# Substitutions in a minibinder against Endonuclease V

A lone histidine sits on a loop in an arginine-rich site of Endonuclease V from unclassified Methanoregulaceae, the target of this 94-residue minibinder. Every structure and effect on binding described here is a computed estimate, presumably reasonable but never measured.

Target sequence: MAVQVELAGTLKTGREEISEDPVLVAGMDASYGHSSAYAAIVIMGYPDLTFQSRVEARSPTRFPYVPGFFAFREIPALLEAYNLVGNPPGVLLVHGHGYSHPRRAGIAIHLGAFLGIPSIGVAGRPLPGIEVSEPGESRGAYSEIIMEEEVTGVFLRTQEDTRPVYISAGYRTTLTQAIRIALSCCRHSRFPEPIRLADRAAGRMRRRHERNILQGDQV

Starting binder: MKLYETDDEDLDFGELVRLLKAGLEVEIPHIAMSLEDGEEREYVAEVKKSEIKKNLIILDVIMESGNERYEARLEVNRKGKVKAEILKKLEVEQ

Computed backbone of the complex, before any changes:
């Protein structure tokens, strides 16, 4: 049973859920090197997940990372990558939390609000303050994430016999919509395909660039 | 011969099975281990061969961190525990 919860942060950053399913979805992820963030965005058709395009960008980071600001370090690179996107997606699938965040505004909310695009947070790990029970074993089973007596997301079994993932609404999405869209994008891994591919692209870019630095190549 | 062990909270047995059976290229990107020199490093493991058993996945991999490369055999259990046996160190050339 999906819980219809009107999230306070979502109301302040968006108004209504997506009225129609998107034609294109984007997966967004970043990887961190020594002094840079490496971002990738993968655009796929929805619901068939036909690959459309991939864009990548690197952005230097200027300061030692401070806990609590890690979401901001990756945002510049993700925004630079987004400037390279040709056909805009209807929904962002962001690796990270949305409303299921200590401040009720994870990276998915920030990116969605900044770009003006509905967004969904999909994370593999909880943030402090998240407590949730194991969901049922079937694909689509979930347990509600409760933070300070409020439902902020779900712990969703996207694939049988795999660990669940944390799903939360982002900018201008409802939790019910976030569950449905994220789940329909999962084909092989427990993560949506656009995110899985973006993660691999960002990681490969990071390793390639960092290797060139070690060998004295110009950046 | 030495065995190295780590817990990888991002690694999931069922997910790995699904990816391997789909014939997809598989990498395990965040294997934290301290080898003979005692310094913990993060390795990426590119899977070259796999054998899927009921409760265990056996992987032949190339593990890489910076300029270090190794042939290794990984055993992944249902709890995401990874045991690694380093088979030989490889040369990294550019």
């Amino acid at each position: 049973m999906a819980v219809q919860v009107e999230l306070a942060g979502t109301l302040k950053t968006g108004r209504e859920e997506i009225s129609e399913d998107p034609v294109l979805v984007a997966g967004m992820d970043a990887s961190y090197g020594h002094s840079s963030a490496y971002a990738a965005i993968v655009i796929m058709g929805y619901p068939d997940l036909t690959f459309q395009s991939r864009v990548e960008a690197r952005s230097p980071t200027r300061f030692p990372y401070v806990p609590g600001f890690f979401a901001f370090r990756e945002i510049p690179a993700l925004l630079e990558a987004y400037n390279l996107v040709g056909n805009p997606p209807g929904v962002l699938l962001v690796h990270g939390h949305g409303y299921s965040h200590p401040r009720r505004a994870g990276i998915a909310i920030h990116l969605g609000a900044f770009l003006g695009i509905p967004s969904i947070g999909v994370a593999g790990r909880p943030l402090p303050g998240i407590e949730v029970s194991e969901p049922g074993e079937s694909r689509g089973a979930y347990s509600e994430i409760i933070m300070e007596e409020e439902v902020t997301g779900v712990f969703l079994r996207t694939q049988e016999d795999t660990r669940p993932v944390y799903i939360s609404a982002g900018y201008r999405t409802t939790l019910t919509q976030a569950i449905r869209i994220a789940l329909s994008c999962c084909r092989h891994s427990r993560f949506p395909e656009p995110i899985r591919l973006a993660d691999r692209a960002a990681g490969r870019m990071r390793r390639r660039h960092e290797r060139n630095i070690l060998q004295g190549d110009q950046v | 011969m030495k065995l190295y062990e780590t817990d990888d909270e991002d690694l999931d047995f069922g997910e790995l099975v699904r990816l391997l059976k789909a014939g997809l290229e598989v990498e395990i990107p965040h294997i934290a281990m301290s080898l003979e020199d005692g310094e913990e490093r993060e390795y990426v493991a590119e899977v070259k061969k796999s054998e899927i058993k009921k409760n265990l996945i056996i992987l032949d991999v190339i593990m890489e961190s910076g300029n270090e490369r190794y042939e290794a055999r990984l055993e992944v259990n249902r709890k995401g525990k990874v045991k690694a046996e380093i088979l030989k160190k490889l040369e990294v050339e550019q």

In the starting model, the binder's loop from E9 to D12 met target R125 and R163, and its first helix lay against target H188, S189 and R190. Binder glutamates farther along the chain paired with helical arginines of the target. Each variant was built on, and compared with, the best design so far, called the incumbent.

## 1. A22L

Engineered into the starting design, A22L was predicted to loosen binding greatly. Binder A22, in the first helix, had only grazed target H188, and with leucine there the model found no reliable binding arrangement. The larger side chain probably lacked room, and it was discarded.

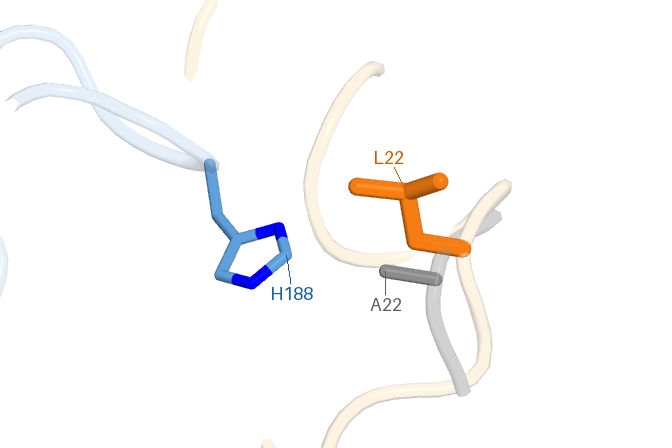
A22L beside target H188, with the old side chain in gray, the new one in orange and the target in blue. The close-ups each come from a single predicted structure, whose polar contacts are dashed; the discussion ignores those that don't recur across predictions.

## 2. E9Y

The binder received E9Y, and the computed outcome was a decline. Binder E9 had formed a salt bridge with target R125 and hydrogen-bonded through its backbone to target R163, whereas tyrosine held no lasting contact. Binder L11 also lost its bond to R163, and binder E15 its salt bridge with target R190. New contacts elsewhere, including binder E46 with target R204, did not compensate. The bulky ring may have unsettled the loop, and the incumbent stayed.

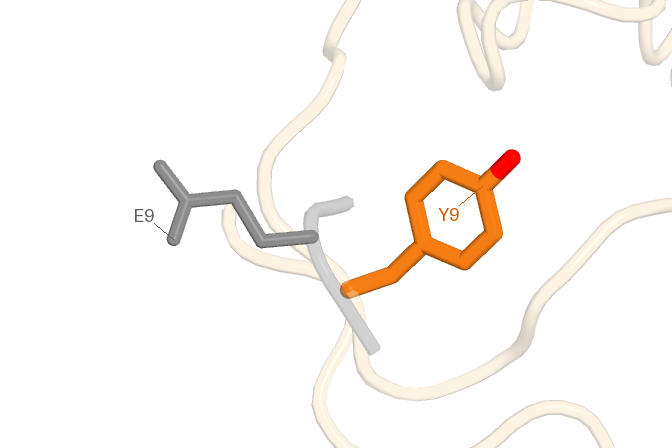
E9Y, with the old binder laid onto the new pose and no target residue near enough to draw.

## 3. Q94H

Taken alone, Q94H was expected to bind about as tightly as the incumbent. The binder's last residue had hydrogen-bonded to target Q215, which histidine only brushed. A bond at a presumably mobile chain end seemed to be worth little, and Q94 was retained.

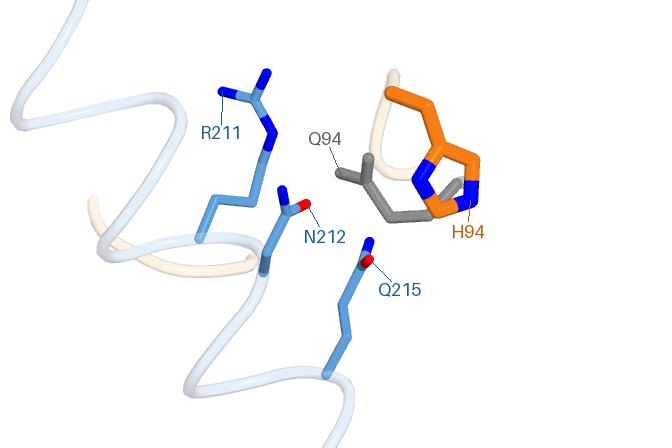
Q94H near target R211, N212 and Q215, with the old binder laid onto the new pose.

## 4. R18I

The modelled binding of R18I paralleled that of the incumbent. In the binder's first helix, isoleucine rested against target Q159 and H188 as arginine had, but could not hydrogen-bond to the backbone of target E160. That bond appeared dispensable. The substitution was not carried forward.

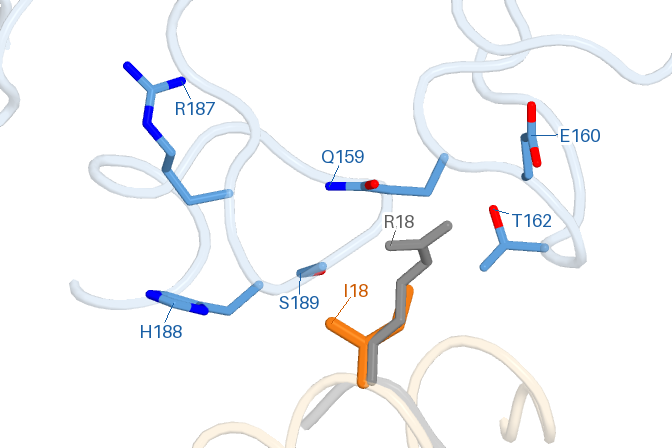
R18I among target Q159, E160, T162, R187, H188 and S189.

## 5. E9Q

With E9Q, predicted binding stayed about level. Glutamine kept the backbone hydrogen bond to target R163 but gave up the salt bridge with target R125, and binder L11 lost its bond to R163. This suggested that tyrosine had suffered more from its shape than from its lack of charge. The incumbent was unchanged.

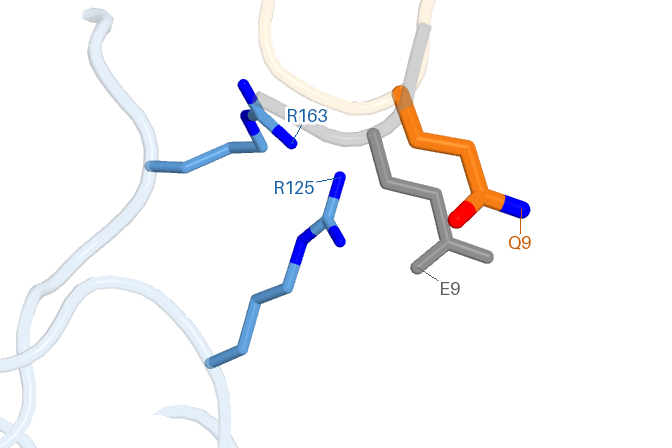
E9Q beside target R125 and R163.

## 6. E64R

Introduced into the incumbent, E64R loosened predicted binding. Binder E64, on the fourth strand, had formed a salt bridge with target R211, while arginine found no stable partner. Placing a positive charge opposite another probably added repulsion to the loss of the pair, and E64 was kept.

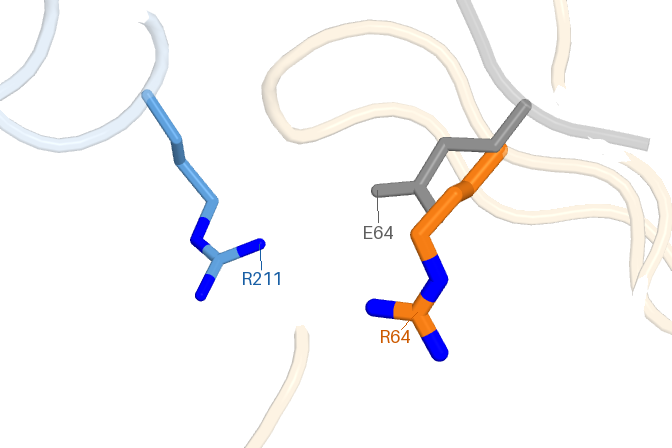
E64R beside target R211.

## 7. R18N

The binder was given R18N, and the computed outcome was an improvement. Asparagine gave up arginine's contacts with target Q159 and E160, stayed against target H188 and added a hydrogen bond to that histidine's backbone. Since isoleucine had touched H188 without benefit, the short amide's new bond was the likely advantage. The gain came despite the loss of salt bridges from binder E25 and E64 to target R204 and R211, respectively. This variant became the incumbent.

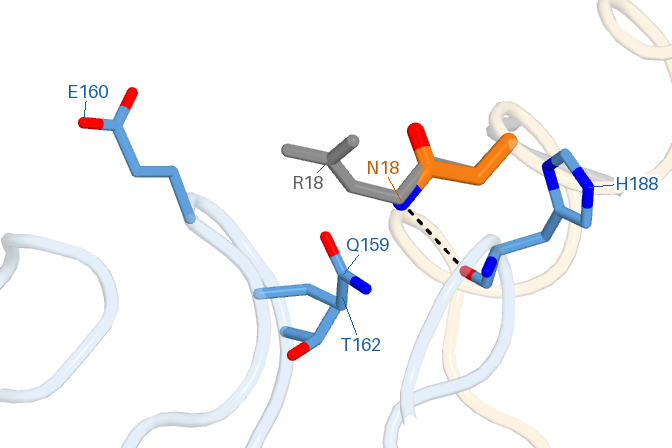
R18N with target Q159, E160, T162 and H188.

## 8. A22L

Added to the design carrying N18, A22L was expected to bind far less tightly than the incumbent. Binder A22 now sat directly against target H188, and leucine again left the complex without a dependable placement. The same result in two backgrounds suggested a space that fits little more than a methyl group. Alanine stayed.

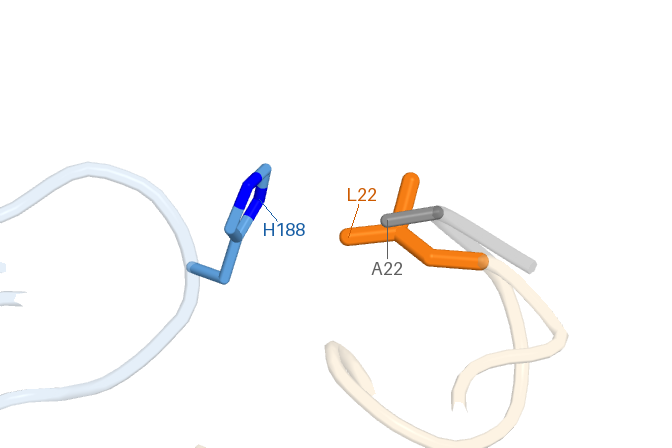
A22L next to target H188.

## 9. E15M

The modelled binding of E15M fell far below that of the incumbent. From the first helix, binder E15 had nestled against target S189 and R190, hydrogen-bonding to S189 and the R190 backbone and pairing with the R190 charge. With methionine, no credible complex emerged. Its side chain has similar reach but cannot replace a carboxylate's polar bonds, which probably explained the loss. The variant was dropped.

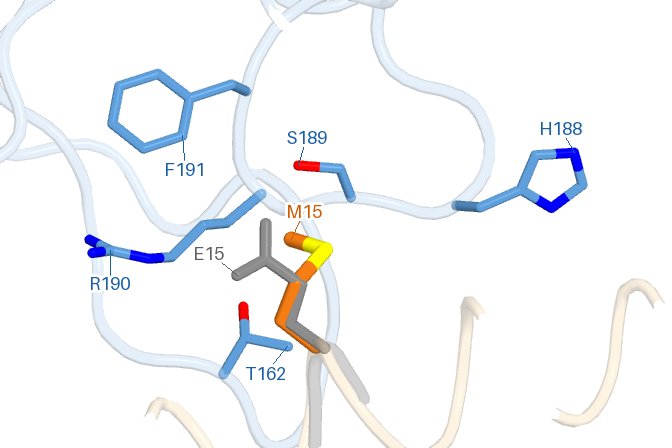
E15M laid onto the earlier design's pose, with target T162, H188, S189, R190 and F191.

## 10. V82I

With V82I, predicted binding went up. Neither residue at this position on the binder's sixth strand made sustained contact with the target, although the salt bridge between binder E64 and target R211 returned. The extra carbon may have improved the binder's own packing, but local contacts did not explain the gain. The variant became the incumbent.

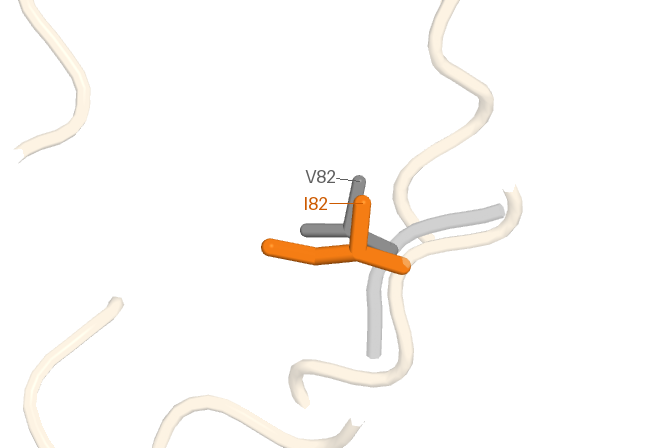
V82I, with no target residue close enough to draw.

## 11. E71L

Built into the incumbent, E71L was predicted to preserve binding. Neither side chain engaged the target from the binder's fifth strand. A salt bridge between binder R78 and target D161 reappeared without evident benefit, and the substitution was not adopted.

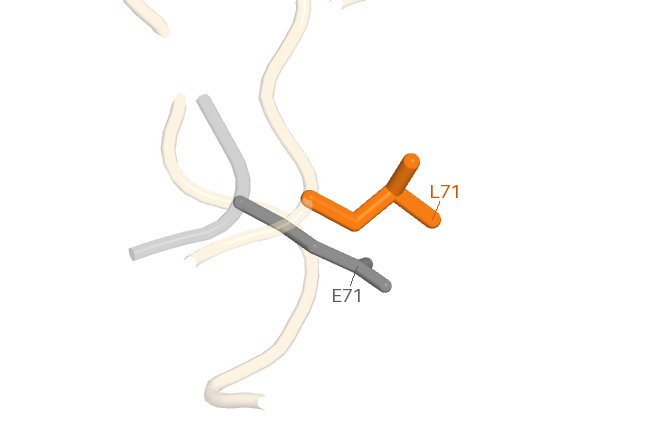
E71L, with no target residue within drawing range.

## 12. L24I+L35E

Two substitutions were made together, L24I+L35E, and the computed outcome was an improvement. In one binder loop, isoleucine leaned on target H188 as L24 had, while loop position 35 had no persistent target contact before or after. Elsewhere, binder E42 gained a salt bridge with target R207, and the backbone of binder E25 lost a hydrogen bond to target R200. A better fit at the histidine or more negative charge could have helped, but neither substitution was tested alone. Both were carried forward.

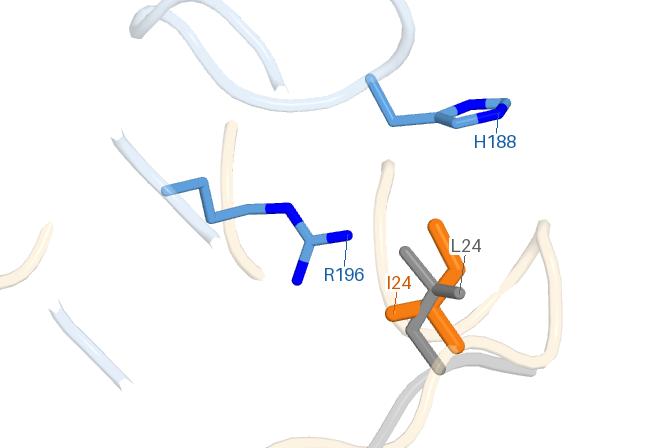
L24I with target H188 and R196.

## 13. L19R+E42K

As a pair, L19R+E42K was expected to bind much less tightly than the incumbent. Binder L19, in the first helix, had lain against target R196, and binder E42, on the third strand, had formed salt bridges with target R206 and R207. The variant could not be placed with confidence. Both substitutions put positive charge opposite arginines, so repulsion was plausible, though their shares could not be separated. Neither was kept.

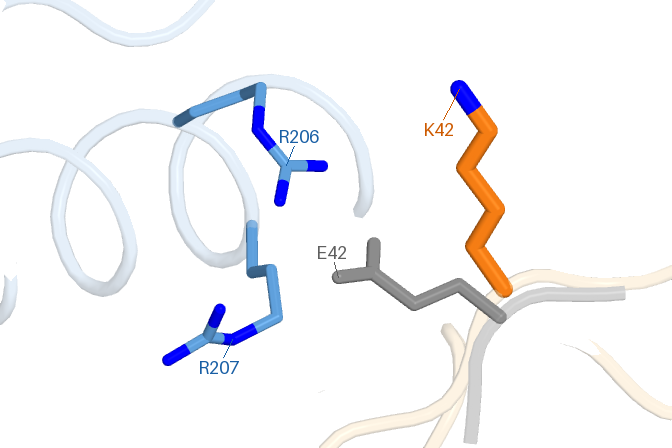
E42K laid onto the earlier design's pose, with target R206 and R207.

## 14. L11A

In modelled binding, L11A underperformed the incumbent by a wide margin. The backbone hydrogen bond from this binder loop residue to target R163 disappeared, as did the packing of binder E15 against target R190, although binder E25 regained target R204. E9Q had shed the same backbone bond harmlessly, so its loss alone was an unlikely cause. Leucine's side chain may instead have supported the shape of the loop, and it was retained.

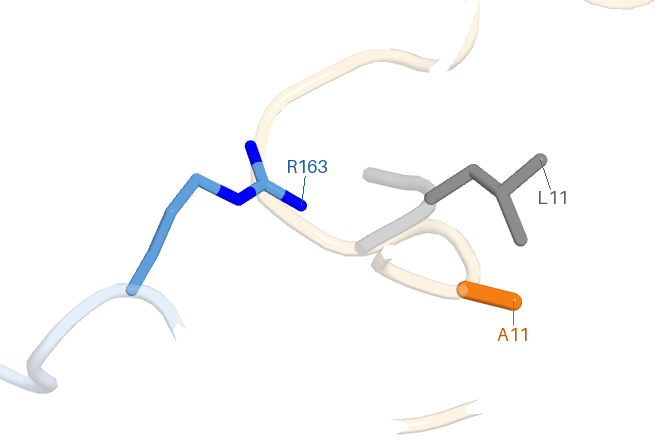
L11A beside target R163.

## 15. L19A+E25D

With L19A+E25D, predicted binding went down sharply. Alanine lost leucine's packing against target R196 and only skimmed target H188. In the binder loop nearby, the shorter aspartate exchanged a salt bridge with target R200 for a hydrogen bond from its own backbone. Binder N18 also lost both contacts with H188, while binder E9 gained packing against target R125. Shortening either side chain might have unseated the helix, and the pair was rejected.

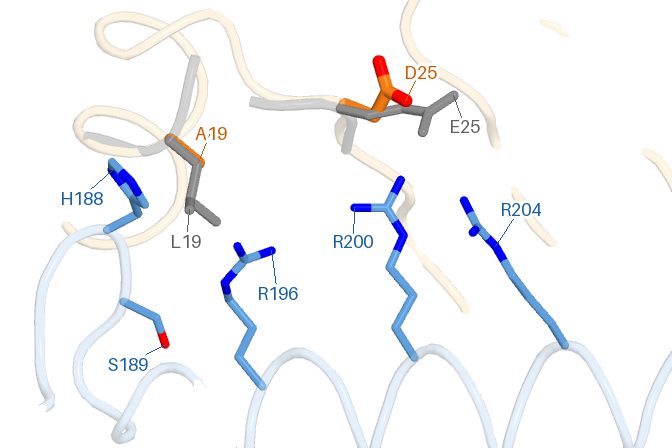
L19A+E25D with target H188, S189, R196, R200 and R204.

## 16. D12Y

Engineered into the incumbent, D12Y was predicted to weaken binding severely. Binder D12 had fitted against target T162, R163 and R190, holding R163 by both a salt bridge and a hydrogen bond to its backbone. Tyrosine kept none of this, and binder D10 and L11 lost their backbone bonds to R163, although binder L19 gained contact with target H188. The small carboxylate appeared to anchor the whole loop, and the incumbent stood.

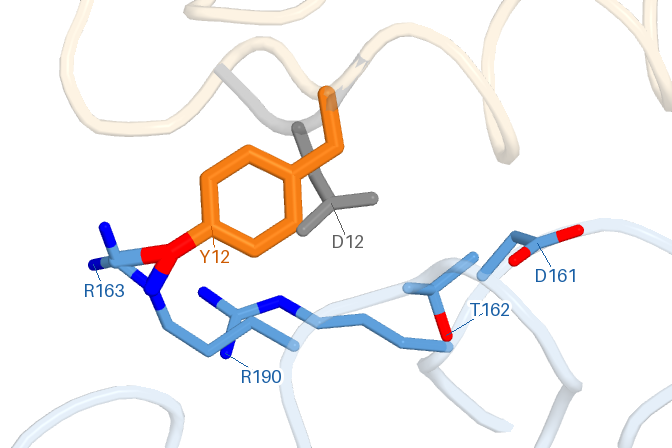
D12Y among target D161, T162, R163 and R190.

## The resulting design and what the target favored

The best design was variant 12, carrying R18N+L24I+L35E+V82I. It was predicted to bind far better than the starting binder, with a confidently modelled interface.

Final binder: MKLYETDDEDLDFGELVNLLKAGIEVEIPHIAMSEEDGEEREYVAEVKKSEIKKNLIILDVIMESGNERYEARLEVNRKGKIKAEILKKLEVEQ

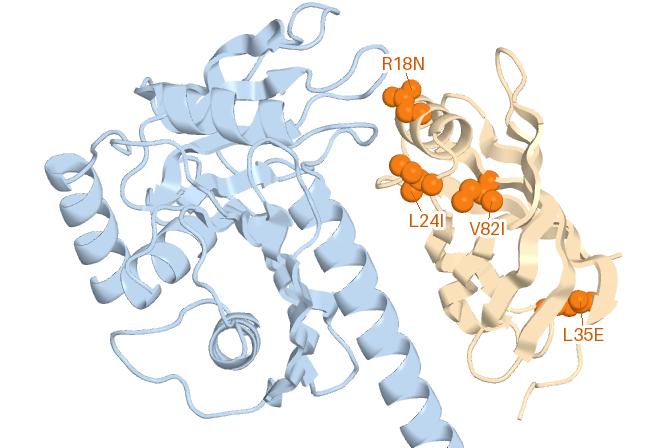
The final complex, with the target in pale blue, the binder in pale orange and the side chains changed from the start as orange spheres.

The predictions favored an acidic binder face, above all with aspartate at position 12 against target R163 and glutamate at 15 against target S189 and R190. Leucine was preferred over alanine at binder position 11, perhaps as structural support, while position 9 accepted glutamate or glutamine. Around target H188, the models favored a short hydrogen-bonding amide at binder position 18 and a small side chain at 22. Binder I82 helped without steady target contact, and I24 and E35 were supported only as a pair.

Along the target's helical arginines, the favored design kept binder L19 against R196 and presented binder E25, E27, E42 and E64 to R200, R204, R206, R207 and R211. The evidence for binder positions 19, 25 and 42 came from double substitutions, and 27 was never varied. The predictions argued against positive charges facing these arginines, bulky replacements at binder positions 9, 12 and 22, a nonpolar side chain at 15, and shortening 19 and 25 together.